# Designing a nanobody against an HMA domain-containing protein

The target is an HMA domain-containing protein from the Asgard group.

Target sequence: MTKKIQLEISGMSCNGCAASIGRALNQLEGIKEAEASYPKGSVTITFNEKTVSKEKIIETIEGLGYGVKRRNNLLRR

Starting nanobody, numbered sequentially along the chain: QVQLQESGGGLVQAGGSLRLSCAASGNIDSDNTRGWYRQAPGKEREFVAGINPDGITNYADSVKGRFTISRDNAKNTVYLQMNSLKPEDTAVYYCAVFLRIENREGDFKRYWGQGTQVTVSS

Co-folded model of the target and the binder:
């Protein structure tokens, strides 16, 4: 089943950072499309959830040294 | 196989400083990302700071400007300098290392330390 999510990223300070995130995610098995946006500070991922998990996607981003902001932040700051 | 040993936690008054250390055992080169996370009672573990192999650092908004992550590759050790501590910084702090699985770019296994308690009293 294909799913599309958007994750907010801390530490993405340039277009090169966005390109690195996109490259790493697009190499994972199960990723159909990953597009990181430096102006937005986010990455949009379309993936086969039977092949790759949301947790694996987050682990990949954090493994590159970026932070992933949780959507469940109660203060929404 | 990989072991992380945290140290430097303790009790400190608000406004004070602590420096956490996390030594990694084994022959681990500098081509890995290291991070600090924390977990307060009743809350989920949250990202605090990270440093990648290129030296790029990232911080949670709640600690930016007060905490500094750094690394000493010769000692396989990562540090978290915590200044201007507040009671809300009270948590168990965990260090993490991300090791590549095989030769796949972007495929990591995250390993956790046992945690060190930081308590900030007012």
């Amino acid at each position: 089943m294909t799913k599309k999510i958007q994750l907010e990223i801390s530490g993405m300070s340039c277009n090169g950072c966005a390109a690195s995130i996109g490259r790493a995610l697009n190499q994972l098995e199960g990723i159909k499309e990953a597009e990181a946006s430096y102006p937005k500070g986010s990455v949009t991922i379309t993936f086969n959830e039977k092949t790759v998990s949301k947790e694996k996607i987050i682990e990949t981003i954090e493994g590159l040294g970026y932070g992933v902001k949780r959507r469940n932040n109660l203060l929404r700051r | 196989q990989v072991q992380l040993q945290e140290s430097g936690g303790g009790l400190v008054q608000a406004g004070g400083s602590l420096r956490l250390s996390c030594a990694a055992s084994g022959n681990i080169d500098s081509d890995n990302t290291r991070g600090w996370y924390r977990q307060a009672p009743g809350k989920e573990r949250e990202f605090v700071a990270g440093i990648n192999p290129d030296g790029i650092t990232n911080y949670a908004d709640s600690v930016k400007g007060r905490f500094t992550i750094s690394r000493d590759n010769a000692k396989n050790t990562v540090y978290l300098q915590m200044n201007s501590l507040k009671p809300e910084d009270t948590a168990v702090y965990y260090c993490a290392v991300f090791l590549r699985i095989e030769n796949r770019e972007g495929d990591f296994k995250r390993y956790w330390g046992q945690g060190t308690q930081v308590t900030v009293s007012s």

All structures and binding effects described here are predicted by computation, and none is measured at the bench.

## Design 1

Mutating the nanobody's Asn58 to Tyr and Asp107 to Glu gives a predicted loss. Originally, Asn58 in CDR2 rests against target Gly11 and Tyr66 and hydrogen-bonds to the Gly65 backbone, while Asp107 in CDR3 meets target Lys56. The variant cannot be placed reliably, so its contacts are unknown. The starting nanobody remains the template, the best design so far.

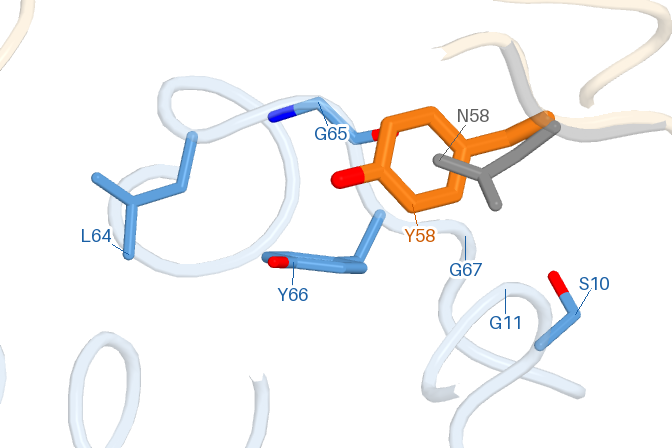
Asn58 to Tyr on the template's pose near target Gly11, Gly65 and Tyr66, with the old side chain gray, the new one orange and target residues blue. Dashes in these pictures mark polar contacts in a single prediction; the text counts only contacts that most of the models share.

## Design 2

Three CDR3 mutations, Gly106 to Tyr, Asp107 to Tyr and Arg110 to Gly, are predicted to weaken binding. In the template, Arg110 forms a salt bridge with target Glu62 and a backbone hydrogen bond to target Glu59. Glycine cannot supply that charge, a plausible cause, although no dependable complex emerges to check it.

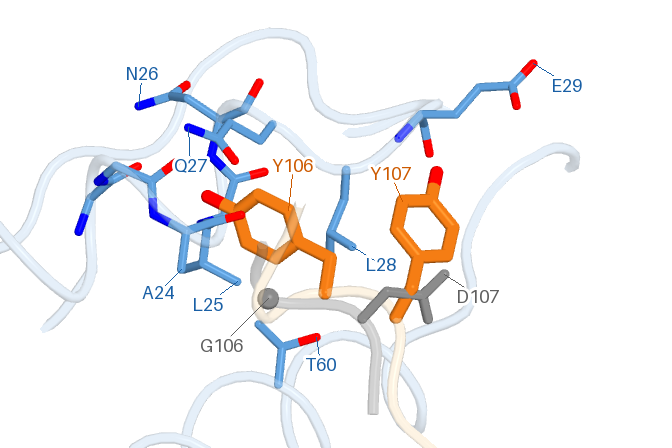
Gly106 to Tyr and Asp107 to Tyr on the template's pose, near target Ala24, Gln27 and Leu28.

## Design 3

Thr33 to Tyr with Asn58 to Tyr brings a predicted loss. Thr33 in CDR1 lies against target Gly63 and hydrogen-bonds to its backbone. Both original residues approach the target's main chain closely, so large rings may not fit, but the variant's placement is uncertain.

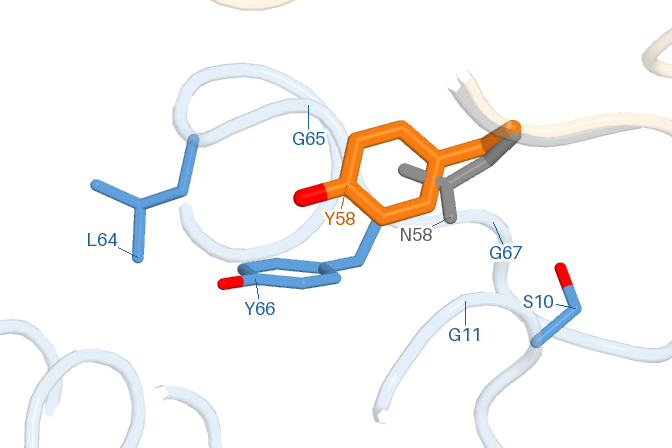
Asn58 to Tyr overlaid on the template, beside target Gly11 and Tyr66.

## Design 4

Asn58 to His and Asp107 to Tyr yield a predicted gain, making this the template. His58 hydrogen-bonds to the backbone of target Gly11 instead of Gly65, and its compact ring lies against both glycines and Tyr66. Where Asp107 meets target Lys56, Tyr107 reaches the hydrophobic target Leu28 and hydrogen-bonds to the Glu29 backbone.

In the nanobody framework, Phe47 adds contact with target Gly65, while Glu44 loses its salt bridge to target Arg70. The new packing may outweigh that cost, though neither mutation can take sole credit.

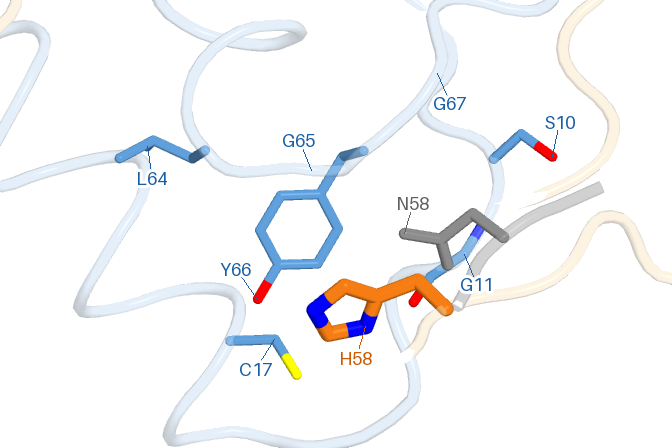
Asn58 to His among target Gly11, Gly65 and Tyr66.

## Design 5

Asn52 to Asp alone is predicted to weaken binding greatly. Asn52, in CDR2, only grazes target Leu64, and the variant has no reliable placement. The mutation adds negative charge with little change in shape, and so faint a contact does not explain the result.

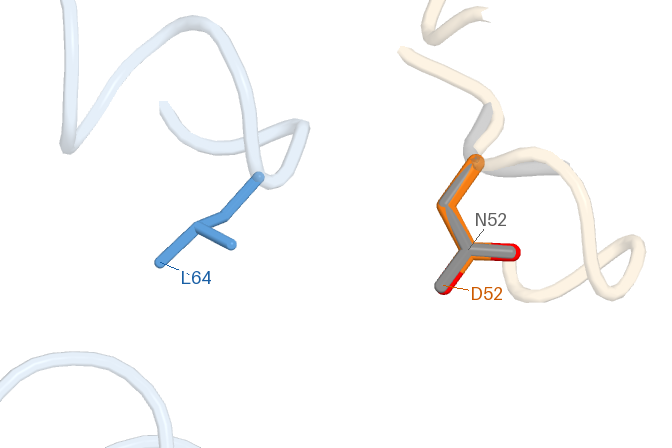
Asn52 to Asp on the template's pose, near target Leu64.

## Design 6

Combining Asn52 to Asp, Gly106 to Tyr and Arg110 to Gly produces a large predicted loss. The binding arrangement is again unresolved. This design repeats the previous mutation and removes the salt bridge to target Glu62, so it says little about Tyr106 itself.

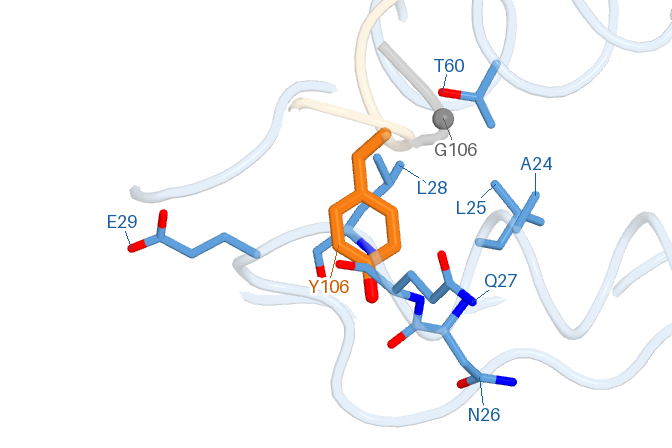
Gly106 to Tyr overlaid on the template, near target Ala24, Gln27 and Thr60.

## Design 7

Asp29 to Gly, Asn103 to Gly and Gly106 to Tyr are predicted to strengthen binding, and all enter the template. Nanobody positions 29 and 103 make no lasting target contact before or after. Tyr106 keeps glycine's backbone hydrogen bond to target Thr60 and adds a ring against target Ala24, Gln27 and Leu64. Covering this partly hydrophobic patch is the likeliest benefit, although the new glycines could also alter the loops.

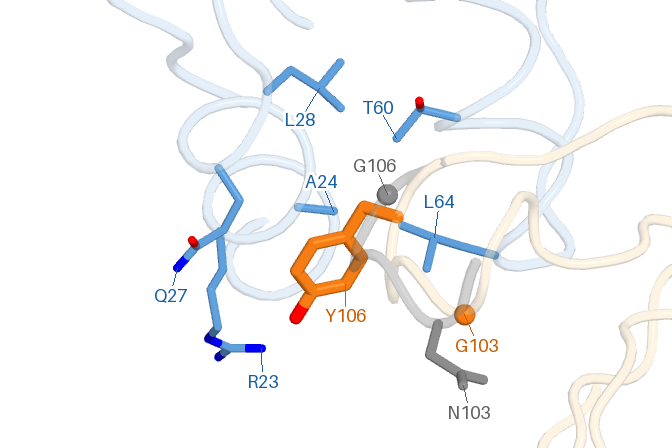
Gly106 to Tyr and Asn103 to Gly, with target Ala24, Gln27, Thr60 and Leu64.

## Design 8

Pairing Asn52 to Asp with Glu102 to Gly gives a predicted gain, and both are carried forward. Contacts do not explain it: residue 52 still just brushes target Leu64, and residue 102 in CDR3 has no steady partner in either form.

Compare design 5. Removing Glu102 may offset the added negative charge, or the mutations from design 7 may change what position 52 tolerates. A mutation's effect can depend on its background.

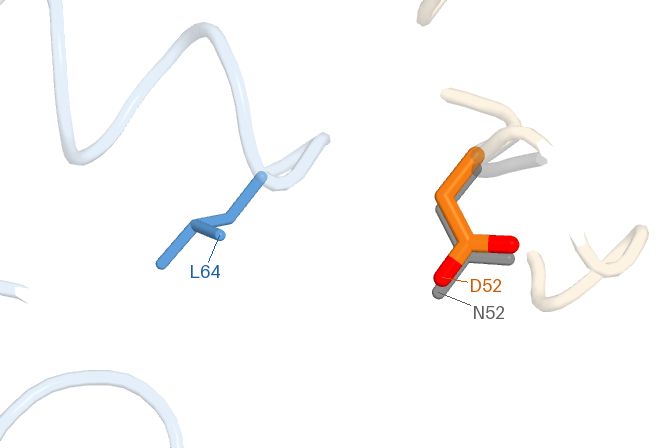
Asn52 to Asp beside target Leu64.

## Design 9

Tyr106 to Ser and Phe108 to Leu cause a large predicted loss. In the template, Tyr106 covers target Ala24, Gln27 and Leu64, and Phe108 lies on target Thr60 and Gly63. Smaller side chains probably surrender some of this packing, though the new complex is too uncertain to show it.

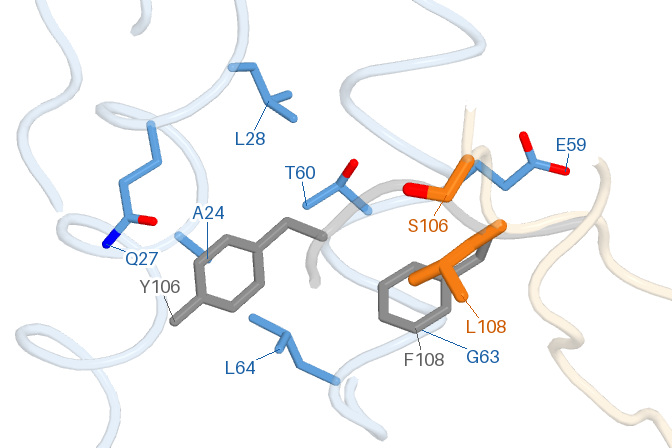
Tyr106 to Ser and Phe108 to Leu on the template's pose, near target Ala24, Thr60 and Gly63.

## Design 10

With Gly50 to Gln and Phe98 to Thr, binding is predicted to weaken sharply. Gly50 in CDR2 skims target Gly65, while Phe98 in CDR3 presses against target Glu62 and Gly63. Glutamine may crowd the interface and threonine may leave a gap, but no trustworthy placement distinguishes these possibilities.

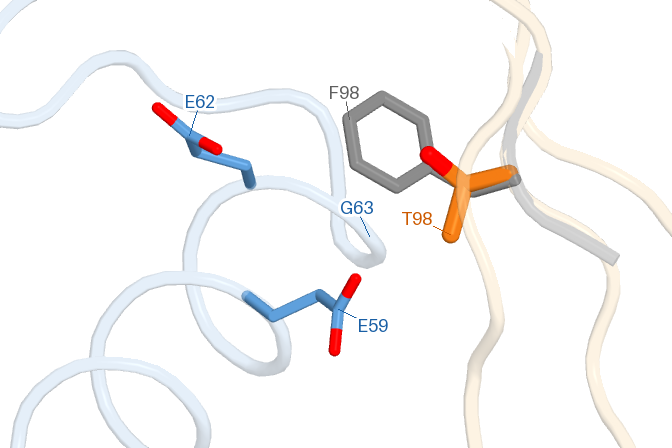
Phe98 to Thr overlaid on the template, near target Glu59, Glu62 and Gly63.

## Design 11

Thr33 to Asp, Phe98 to Trp and Arg110 to Val lead to a large predicted loss. All three original residues engage target Glu62 or Gly63. The new contacts are unknown, but adding an acid and removing a base plausibly suits this acidic helix poorly.

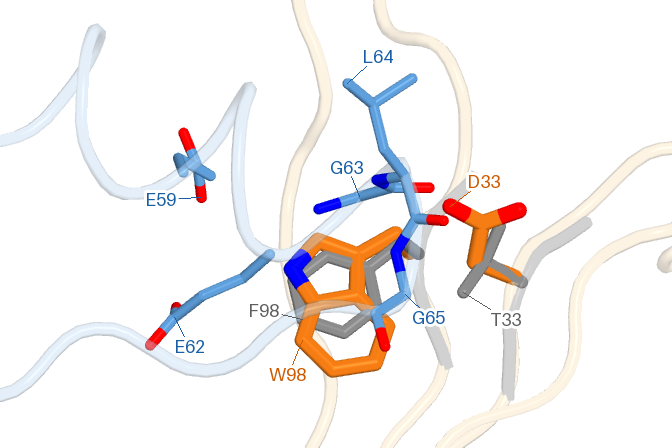
Thr33 to Asp and Phe98 to Trp on the template's pose, near target Glu62 and Gly63.

## Design 12

Changing Thr33 to His and Tyr106 to Leu is predicted to weaken binding substantially. The variant finds no convincing orientation. Histidine may be too bulky to reproduce threonine's hydrogen bond to target Gly63, and leucine may cover target Ala24, Gln27 and Leu64 less well than a flat ring.

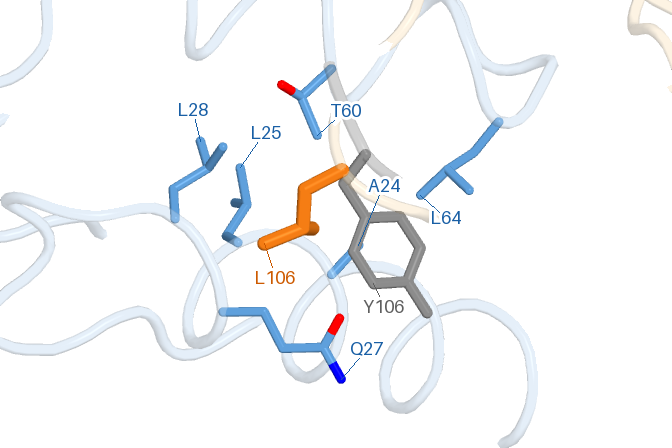
Tyr106 to Leu with target Ala24, Gln27 and Leu64.

## Design 13

For Tyr59 to Trp with Phe108 to Tyr, the predicted loss is large. Tyr59 in CDR2 hardly reaches target Gly11, whereas Phe108 sits against target Thr60 and Gly63. Burying a hydroxyl there could be costly, but without a reliable complex the bulkier tryptophan also remains suspect.

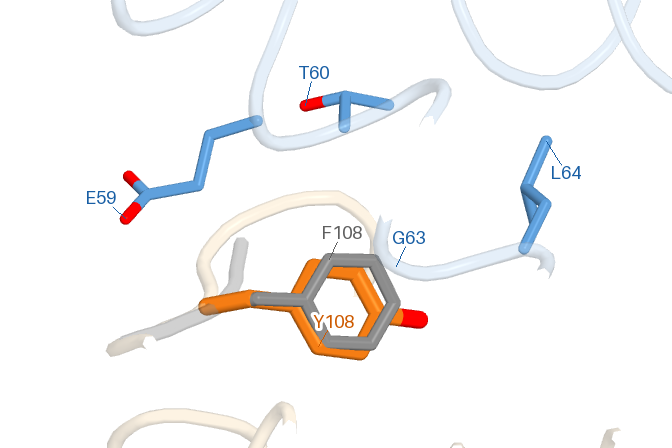
Phe108 to Tyr overlaid on the template, near target Thr60 and Gly63.

## Design 14

Reverting His58 to Asn and Tyr107 to Asp gives a predicted loss. Asn58 returns its hydrogen bond from target Gly11 to Gly65. Asp107 forms a salt bridge with target Lys56 but gives up Leu28 and Glu29, and nanobody Tyr106 loses its hydrogen bond to target Thr60. Nanobody Tyr37, Phe98 and Phe108 gain contacts, yet even these and the salt bridge apparently fail to compensate.

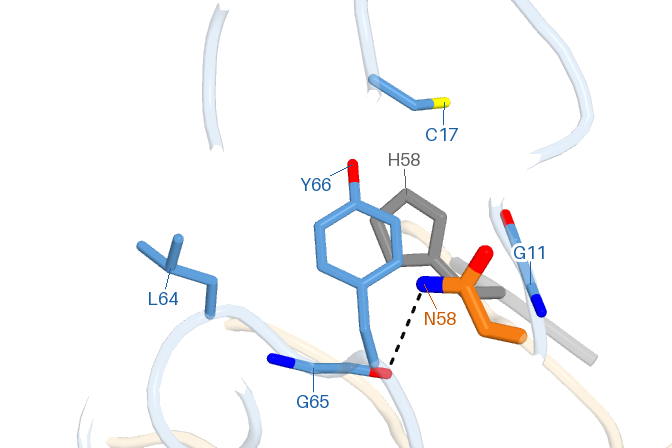
His58 to Asn near target Gly11, Gly65 and Tyr66.

## Design 15

Together, Thr33 to Leu, Phe108 to Gln and Arg110 to His are predicted to weaken binding severely. They remove a hydroxyl beside target Gly63, a ring on target Thr60 and a dependable positive charge opposite target Glu62. Any could matter, and the variant's geometry is unresolved.

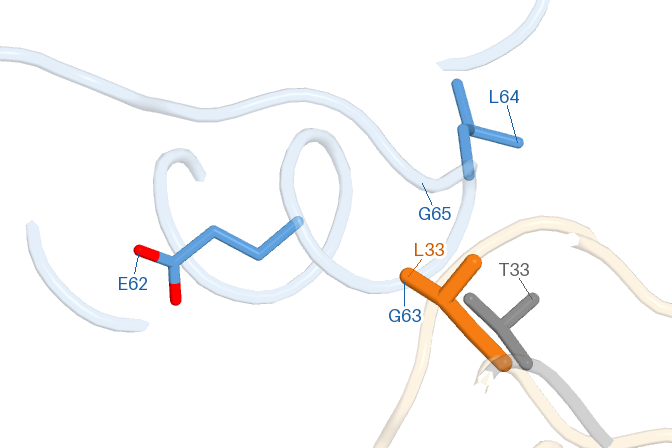
Thr33 to Leu on the template's pose, near target Glu62 and Gly63.

## Design 16

Asp52 to Asn plus His58 to Asn results in a large predicted loss. Asn58 again bonds to target Gly65 instead of Gly11, and residue 52 stays in marginal contact with target Leu64. The loss exceeds that of design 14, hinting that Asp52 helps in this background, for reasons the contacts do not reveal.

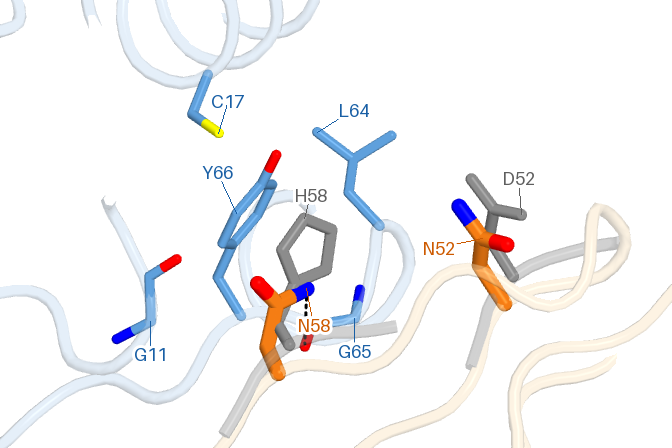
His58 to Asn and Asp52 to Asn, with target Gly11, Leu64 and Gly65.

## Design 17

Glu105 to Lys, a single CDR3 mutation, is predicted to strengthen binding and joins the template. Glu105 only grazes target Gln27, and Lys105 has no persistent partner, so direct contacts offer no explanation. The charge reversal may improve longer-range attraction to acidic target residues such as Glu29 and Glu59.

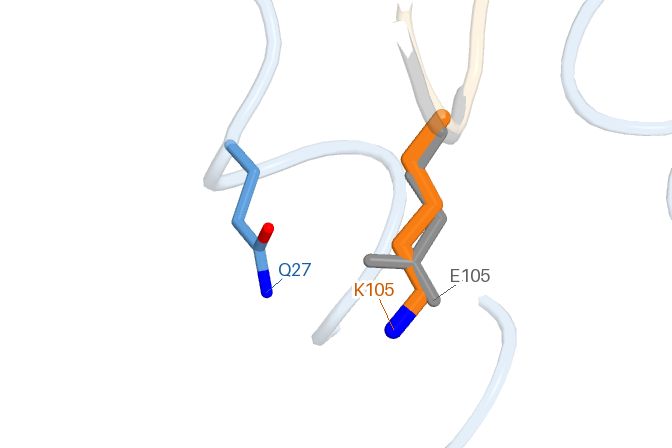
Glu105 to Lys near target Gln27.

## Design 18

Tyr59 to Leu with Phe98 to Ala produces a predicted loss. Leu59, like tyrosine, scarcely meets target Gly11. Ala98 loses the ring's packing against target Glu62 and only skims Gly63. That probably accounts for the loss, even though nanobody Arg110 adds packing against target Glu62.

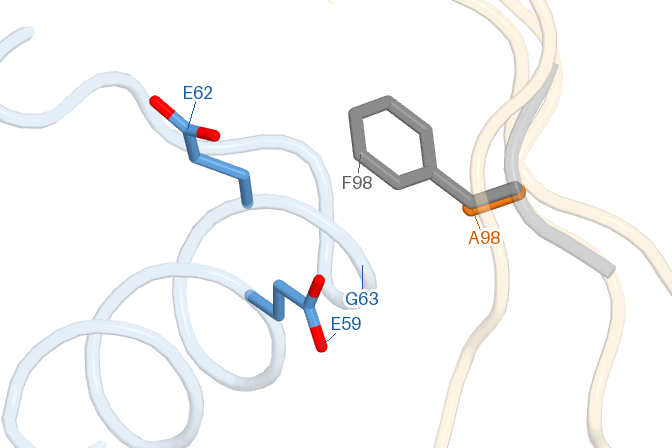
Phe98 to Ala near target Glu59, Glu62 and Gly63.

## Design 19

Tyr59 to Phe leaves predicted binding essentially unchanged, and the template stays as it is. Either ring makes only glancing contact with target Gly11, suggesting that the hydroxyl contributes little.

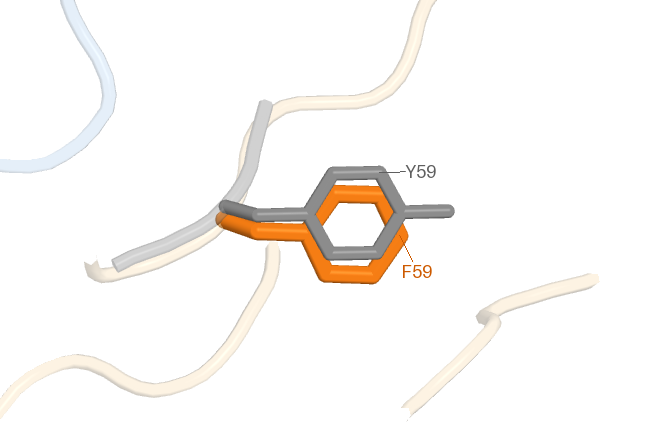
Tyr59 to Phe, with no target residue close enough to draw.

## What this target wants from a binder

Design 17 is the best overall, with a large predicted gain over the start and a confidently modelled interface. It carries Asp29 to Gly, Asn52 to Asp, Asn58 to His, Glu102 to Gly, Asn103 to Gly, Glu105 to Lys, Gly106 to Tyr and Asp107 to Tyr.

Final sequence: QVQLQESGGGLVQAGGSLRLSCAASGNIGSDNTRGWYRQAPGKEREFVAGIDPDGITHYADSVKGRFTISRDNAKNTVYLQMNSLKPEDTAVYYCAVFLRIGGRKYYFKRYWGQGTQVTVSS

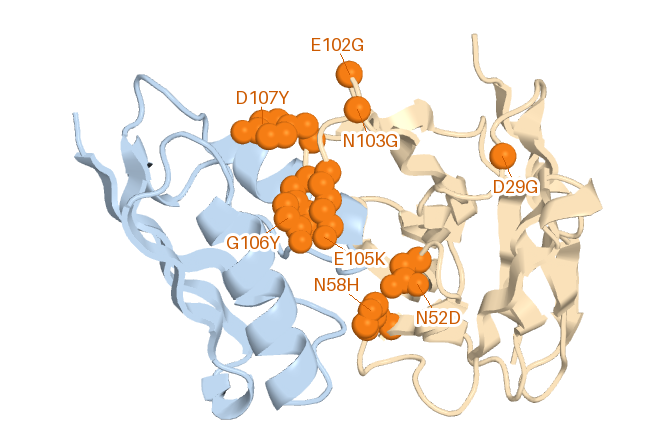
The final complex, with the target pale blue, the nanobody pale orange and side chains that differ from the start as orange spheres.

The predictions favor a close fit around target Thr60, Glu62 and Gly63. The nanobody supplies a small hydrogen-bonding threonine at 33, phenylalanines at 98 and 108, and a positive arginine at 110, which pairs with target Glu62 despite the like charge of target Arg70 nearby. Nanobody Phe47 and the compact His58 cover the target loops around Gly11 and Gly65. Tyrosines at 106 and 107 extend the interface over target Ala24, Gln27, Leu28 and Leu64.

At the nanobody's periphery, the predictions prefer lysine to glutamate at 105, accept tyrosine or phenylalanine at 59, and favor Asp52 only in the later background containing Gly102. They disfavor designs with bulky or acidic residues at 33, tyrosine at 58, smaller replacements for the rings at 98 and 106 through 108, or no arginine at 110. Most of these preferences come from combined mutations, so each position's share remains an inference.